Side-chain replacements in a nanobody against a RidA family protein

The surface this nanobody covered on its target, a RidA family protein from Actinomycetes, was a largely hydrophobic helical face, with a strand of small residues on one side and part of another helix on the other. All structures and binding effects were evaluated in silico, and none was measured.

Target sequence: MHPQLDQYVATTEFAFHLAVSSDGLLYTQGVGPVSQTFEVIGGDDLVAQCEFTLKTLDSILEAGGSSRRHLLNWTIYLTDPQGTGEIGSKYLKILPQLCEFVGSHAPTATAAGVSCLFIPGQQIEISAIAKVADS

Starting nanobody: DVQLVESGGGLVQAGGSLGLSCAASGTISKSNVMGWYRQAPGKQREMVATSTSDDYTSYADSAKGRFTISRDNAKNTVYLQMNSLKPEDTAVYYCNYIKLPSFMSARQYWGQGTQVTVSS

Backbone model:
Amino acid sequence: MHPQLDQYVATTEFAFHLAVSSDGLLYTQGVGPVSQTFEVIGGDDLVAQCEFTLKTLDSILEAGGSSRRHLLNWTIYLTDPQGTGEIGSKYLKILPQLCEFVGSHAPTATAAGVSCLFIPGQQIEISAIAKVADS
Amino acid sequence: DVQLVESGGGLVQAGGSLGLSCAASGTISKSNVMGWYRQAPGKQREMVATSTSDDYTSYADSAKGRFTISRDNAKNTVYLQMNSLKPEDTAVYYCNYIKLPSFMSARQYWGQGTQVTVSS
Repeated sequence: MHPQLDQYVATTEFAFHLAVSSDGLLYTQGVGPVSQTFEVIGGDDLVAQCEFTLKTLDSILEAGGSSRRHLLNWTIYLTDPQGTGEIGSKYLKILPQLCEFVGSHAPTATAAGVSCLFIPGQQIEISAIAKVADS
Repeated sequence: DVQLVESGGGLVQAGGSLGLSCAASGTISKSNVMGWYRQAPGKQREMVATSTSDDYTSYADSAKGRFTISRDNAKNTVYLQMNSLKPEDTAVYYCNYIKLPSFMSARQYWGQGTQVTVSS
């Protein structure tokens, strides 16, 4: 129980909520293209993985009283299992989806390469901070 | 600071073909995405096809197998070859340019649109 937090979005069987809010800010967990049975959705196709990831993020934001129009910050992780240091090509592939998602309400952003993500075959994960819509 | 000039729209019979082109000028970025979107009356604008500056292409399901996007990076021009056109393809087609001027900052630019009308 965290008496300084305003709400929790969906309690999982794990130690983490999908999102928590406090003082008008909503913090999401890392969101990926992962089914409820911990399987990657989208196969080897980064664009398909991104599509599911963004749909899930959108749902979490709305459940937390926010929206894609209220994003303040997001961090985008892309896998680089070969350690090339070259995530630019991957970012470019998903850039249209990212731009469509935020429209004219672009957040601050970080993109980083990582060797792997939680689920084998997962290529993308996004965490976000948003403003609760009525604050 | 990026200008897009579209051409190639028009009226065509069902089953026919059209080629669209869009030339970008101004402050062109090395890393960019060009693409085609369309908007039919009463519908939301939807992606048709995109092409990254390093030649990765992506298609909407409605376009796969019938439409081909290509680009000429030397001319900063993107093309959409549309084959086997159906009345459902009738829409205003918009060229899109996504510029990546800084690490995570991207700007979008849109053309004025070109009408494609497919008669039955």

Numbering is sequential along each chain, with no antibody scheme applied. At the start, the binder's V33, T50, T52, I98, A106 and Q108 covered the target's helical residues L92, L95, P96 and C99. Binder D54 and Y56 held one edge of that patch, and binder M104 reached the strand. Each round was built on the current lead, the best design up to that point.

Round 1 was N32->T + T52->N + Y56->F. Following these replacements, the binder was predicted to hold the target far less tightly. In CDR1, N32 had only grazed target L92, while in CDR2, T52 had rested against that leucine and Y56 against target V47 and K93. The variant could not be placed reliably. A more polar asparagine may have suited the leucine poorly, but the three effects could not be separated.

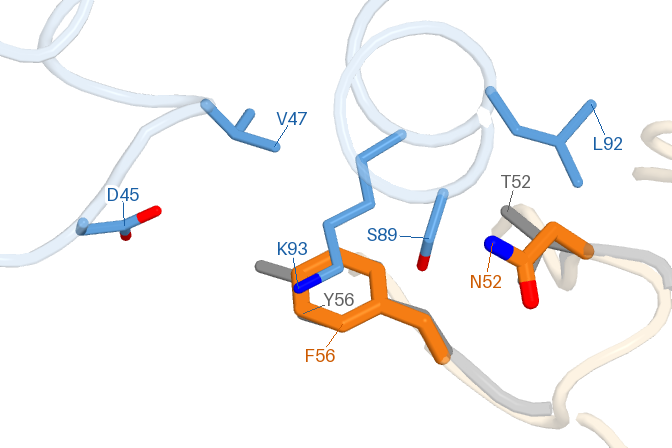
Y56->F and T52->N are overlaid on the earlier pose near target V47, L92 and K93, with old side chains gray, new ones orange and target residues blue. Only one of the repeated predictions is pictured each time, with dashes for its possible hydrogen bonds; a bond that most other predictions lack is treated as absent in the text.

Round 2 tried V33->F + T50->I + F103->W, and the prediction placed it far below the current lead. V33 in CDR1 had sat against target L92, L95 and P96, T50 in CDR2 had met target P96, and F103 in CDR3 had brushed target A111. No dependable binding arrangement emerged. All three side chains grew, so crowding was a plausible cause.

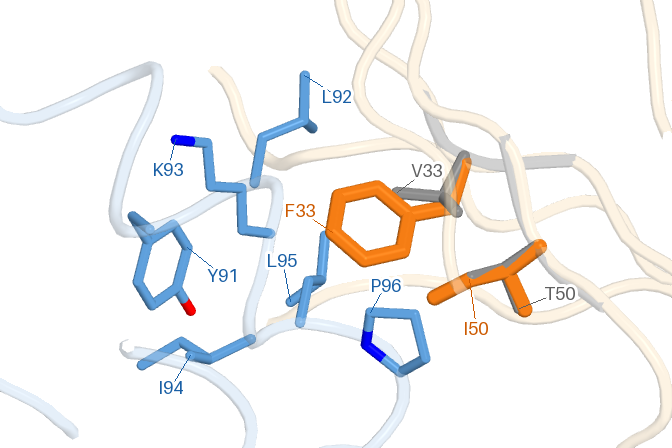
V33->F and T50->I are overlaid on the earlier pose beside target L92, L95 and P96.

In round 3, the Y56->F variant, set against the current lead, was a far weaker predicted binder. The tyrosine had lain against target V47 and K93, and with phenylalanine the binder's position became uncertain. The replacement removed only a hydroxyl, for which no hydrogen bond had been identified, so the contacts did not explain a loss this large.

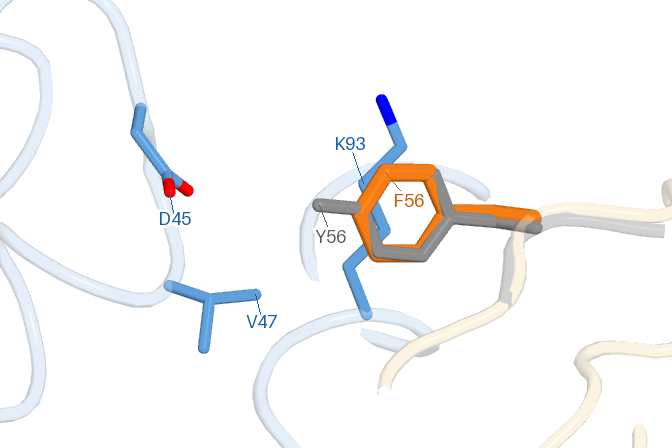
Y56->F is shown with target D45, V47 and K93.

With D54->G in place in round 4, predicted binding fell sharply. This CDR2 aspartate had made a hydrogen bond to target S89, and the variant had no trustworthy placement. Glycine has no side chain to accept such a bond and also loosens the backbone, either of which could have mattered.

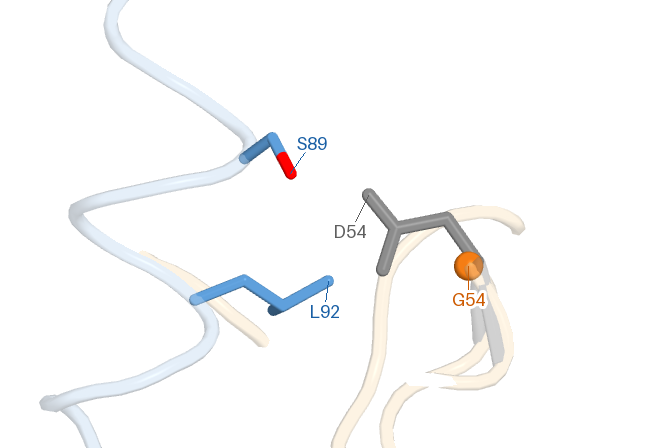
D54->G is overlaid on the earlier pose next to target S89 and L92.

Following M104->P in round 5, the binder was expected to grip the target more tightly. The CDR3 methionine had contacted target Y91, A109, T110 and A111. Proline kept the contacts with Y91 and A109 and added a backbone hydrogen bond to Y91. Nearby, binder L100 settled against target L95, and binder F103 against target Y91. Because its ring restricts the backbone, proline may have held the loop in a shape that brought these hydrophobic neighbors onto the target. This variant became the current lead.

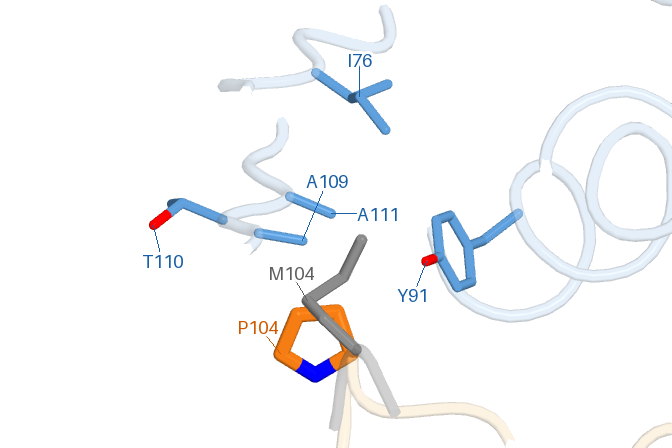
M104->P is shown with target Y91, A109, T110 and A111.

Round 6 tried T52->W, which the calculation put far below the current lead. The small CDR2 threonine had leaned on target L92, and the tryptophan variant found no convincing fit. Tryptophan can pair well with leucine when there is room, so its bulk was the likelier problem here.

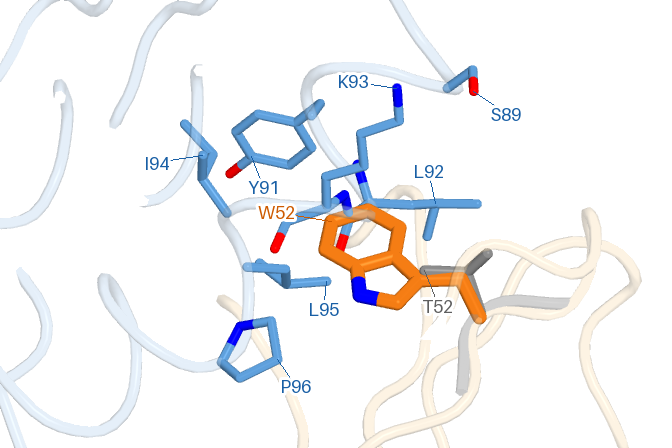
T52->W is overlaid on the earlier pose near target S89, L92, K93 and P96.

The P104->Y variant of round 7 was a weaker predicted binder than the current lead. Proline's backbone hydrogen bond to target Y91 disappeared along with its contacts to Y91 and A109, and the tyrosine made no lasting contact. Binder F103 also came away from target Y91 and A111. This supported the idea that position 104 helped shape the surrounding loop, and proline was kept.

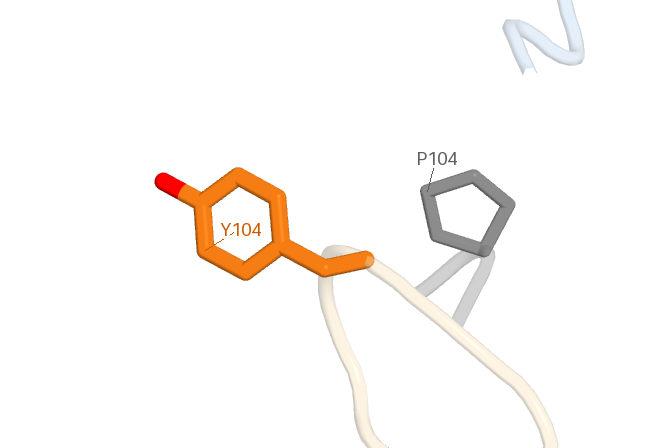
P104->Y is shown with the old binder overlaid on the new pose and no target residue close enough to draw.

With D54->T in place in round 8, computed binding dropped steeply. The aspartate had still been hydrogen-bonded to target S89, whereas the variant could not be positioned with confidence. Threonine can form hydrogen bonds too, but it is neutral and branches near the backbone, suggesting that aspartate's charge or geometry mattered beyond simple polarity.

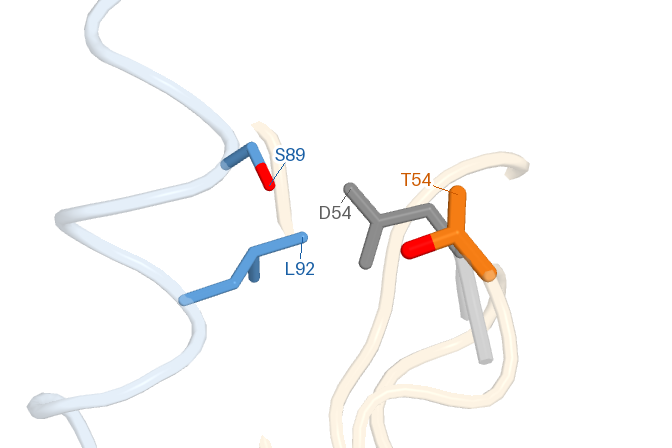
D54->T is overlaid on the earlier pose beside target S89 and L92.

Round 9 combined N32->L + S53->E + Y56->S, after which the binder was predicted to bind far less tightly. Binder N32 and S53 had only skimmed target L92, while Y56 had covered target V47 and K93. The new arrangement was too uncertain to read. Losing the aromatic ring or putting a charge near the leucine could have hurt, but neither was tested alone.

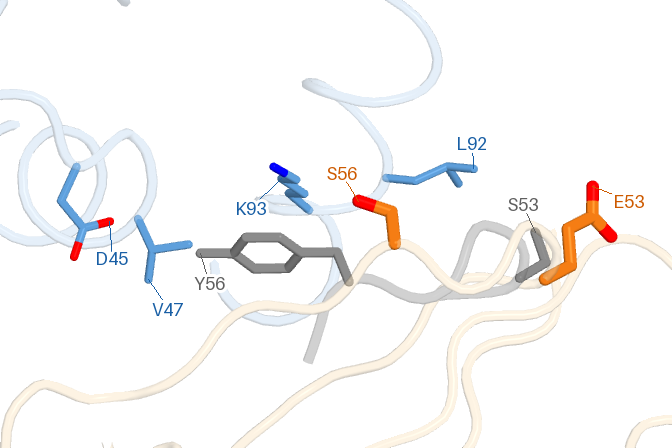
Y56->S and S53->E are shown with target V47, L92 and K93.

In round 10, modelling of D54->Q + Y56->A + F103->Y placed it far below the current lead. The two CDR2 replacements altered the residues that met target S89, V47 and K93. The third added a hydroxyl to binder F103, which by then nestled among target I87, Y91 and A111. No reliable complex resulted, perhaps because both edges of the interface were disturbed at once.

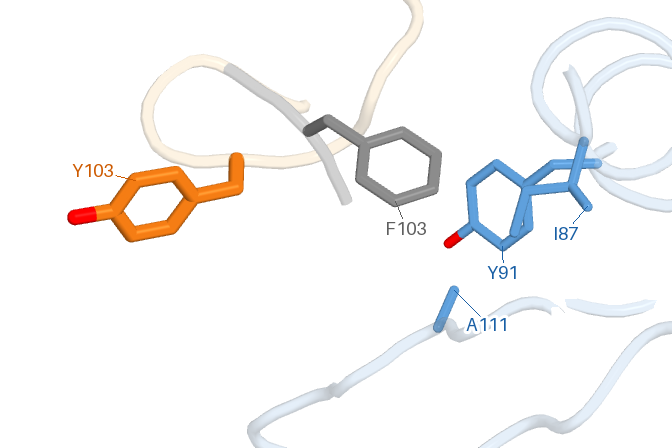
F103->Y is overlaid on the earlier pose among target I87, Y91 and A111.

Round 11's L100->D variant was, by prediction, a much weaker binder than the current lead. This CDR3 leucine had pressed against target Y91, L92 and L95, and the variant had no well-defined placement. Burying a carboxylate among those side chains would strip away its water without supplying a countercharge, which probably accounted for the loss.

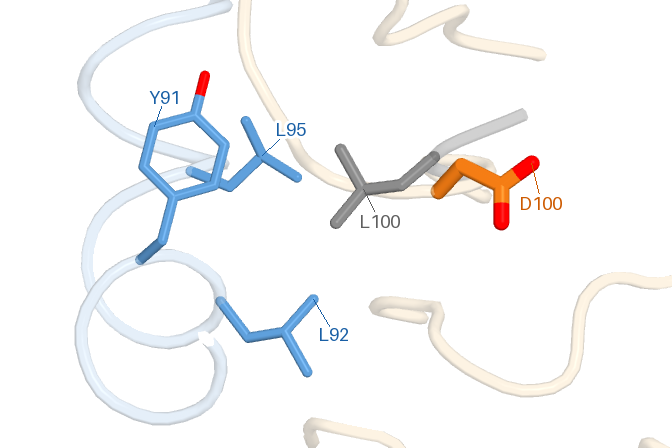
L100->D is overlaid on the earlier pose against target Y91, L92 and L95.

With S31->E in place in round 12, predicted binding rose. In the current lead this CDR1 serine touched target L92, and glutamate did the same, so the contacts offered no clear explanation. Possibly the longer side chain laid its methylene groups against the leucine while leaving its charge in water. E31 was carried forward alongside P104.

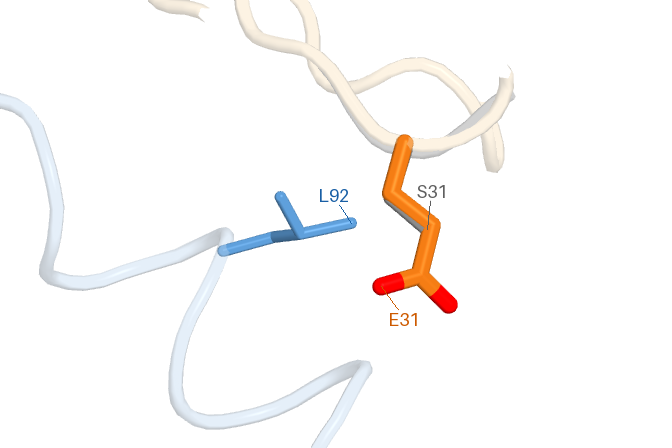
S31->E is shown next to target L92.

Round 13 repeated L100->D, now with E31 present, and the binder was expected to hold on far less tightly. The leucine had been in contact with target Y91 and L95, and the aspartate variant again lacked a credible fit. The same result in two backgrounds strengthened the inference that this spot suited a nonpolar side chain.

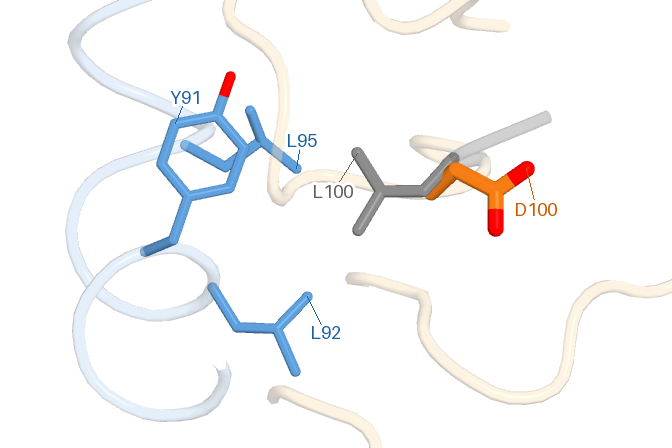
L100->D is overlaid on the preceding pose with target Y91, L92 and L95.

Round 14 tried V33->L, and the prediction ranked it far below the current lead. The valine had fitted against target L92, L95 and P96 in the middle of the helical face, and with leucine no firm placement was found. Both residues are hydrophobic, so the extra length or different branching probably spoiled a close fit.

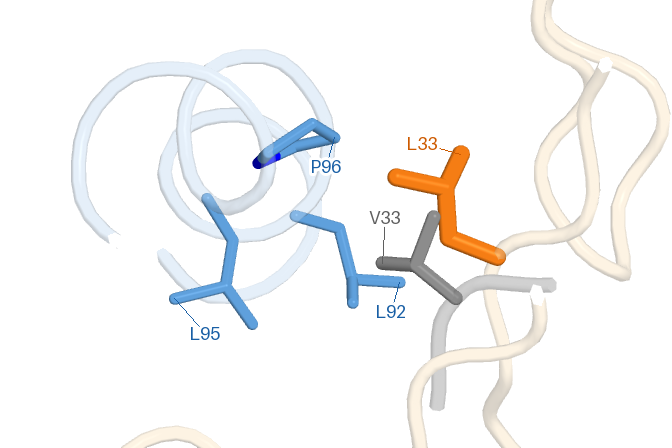
V33->L is shown with target L92, L95 and P96.

In round 15, the D54->N + I98->M + Q108->M variant was a far weaker predicted binder than the current lead. Binder D54 had bonded to target S89, while in CDR3, I98 had lain across target L95, P96 and C99, and Q108 against C99. The variant's contacts could not be assigned reliably. The loss matched the other replacements of D54, although either methionine could also have contributed.

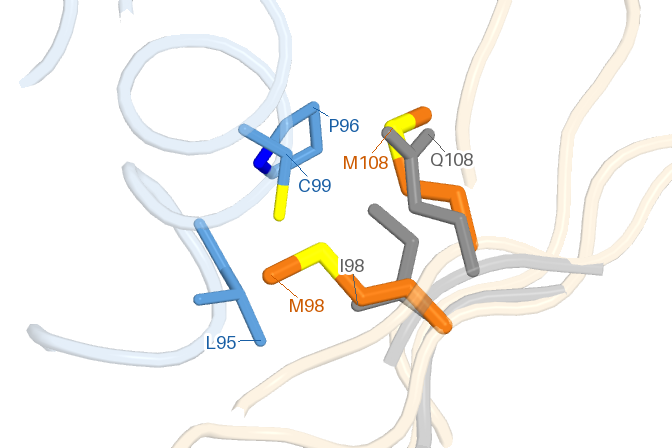
I98->M and Q108->M are overlaid on the earlier pose near target L95, P96 and C99.

With K30->D + Y56->F + P101->V in place in round 16, computed binding rose. Neither position 30 in CDR1 nor position 101 in CDR3 kept up a target contact before or after, and F56 met target V47 and K93 as tyrosine had. Binder L100 regained its contact with target L92. Since Y56->F alone had fared so badly in the starting design, its effect evidently depended on the rest of the sequence. A change in charge or loop shape may have helped, but no single replacement could be credited, and all three were kept.

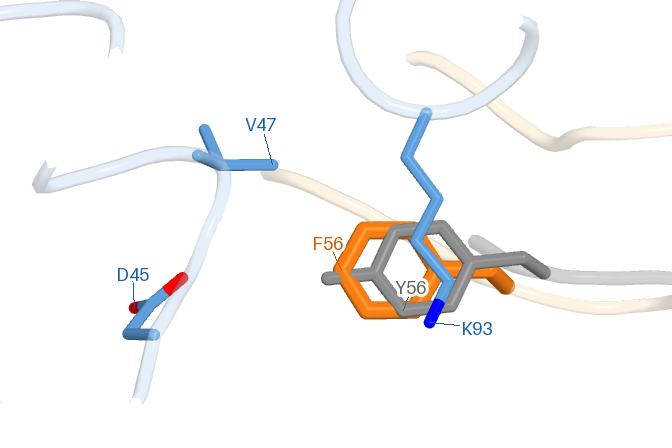
Y56->F is shown beside target D45, V47 and K93.

The best design overall carried K30->D + S31->E + Y56->F + P101->V + M104->P. It was predicted to bind far better than the start, with moderate confidence in the modelled interface.

Final nanobody: DVQLVESGGGLVQAGGSLGLSCAASGTISDENVMGWYRQAPGKQREMVATSTSDDFTSYADSAKGRFTISRDNAKNTVYLQMNSLKPEDTAVYYCNYIKLVSFPSARQYWGQGTQVTVSS

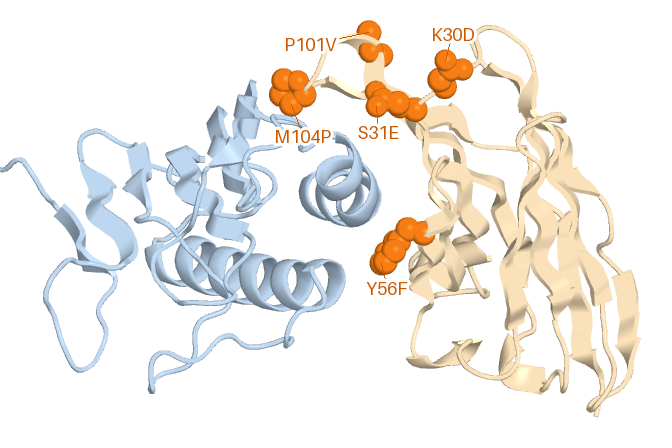
The whole final complex is shown with the target pale blue, the binder pale orange and the side chains that differ from the start as orange spheres.

For this target, the predictions favored a close, mostly nonpolar fit over its L92, L95, P96 and C99. On the binder, that meant compact V33, T50 and T52 and aliphatic I98 and L100, supported by A106 and Q108, with glutamate preferred to serine at 31. At one edge they favored aspartate at 54 for the hydrogen bond to target S89, and an aromatic ring at 56 against target V47 and K93, with phenylalanine tolerated only in the later background. At the other edge they favored proline at 104, with its backbone bond to target Y91, and F103 against target I87, Y91 and A111. They argued against enlarging binder positions 33 or 52, replacing D54, putting a negative charge at 100, or exchanging P104 for a bulky tyrosine.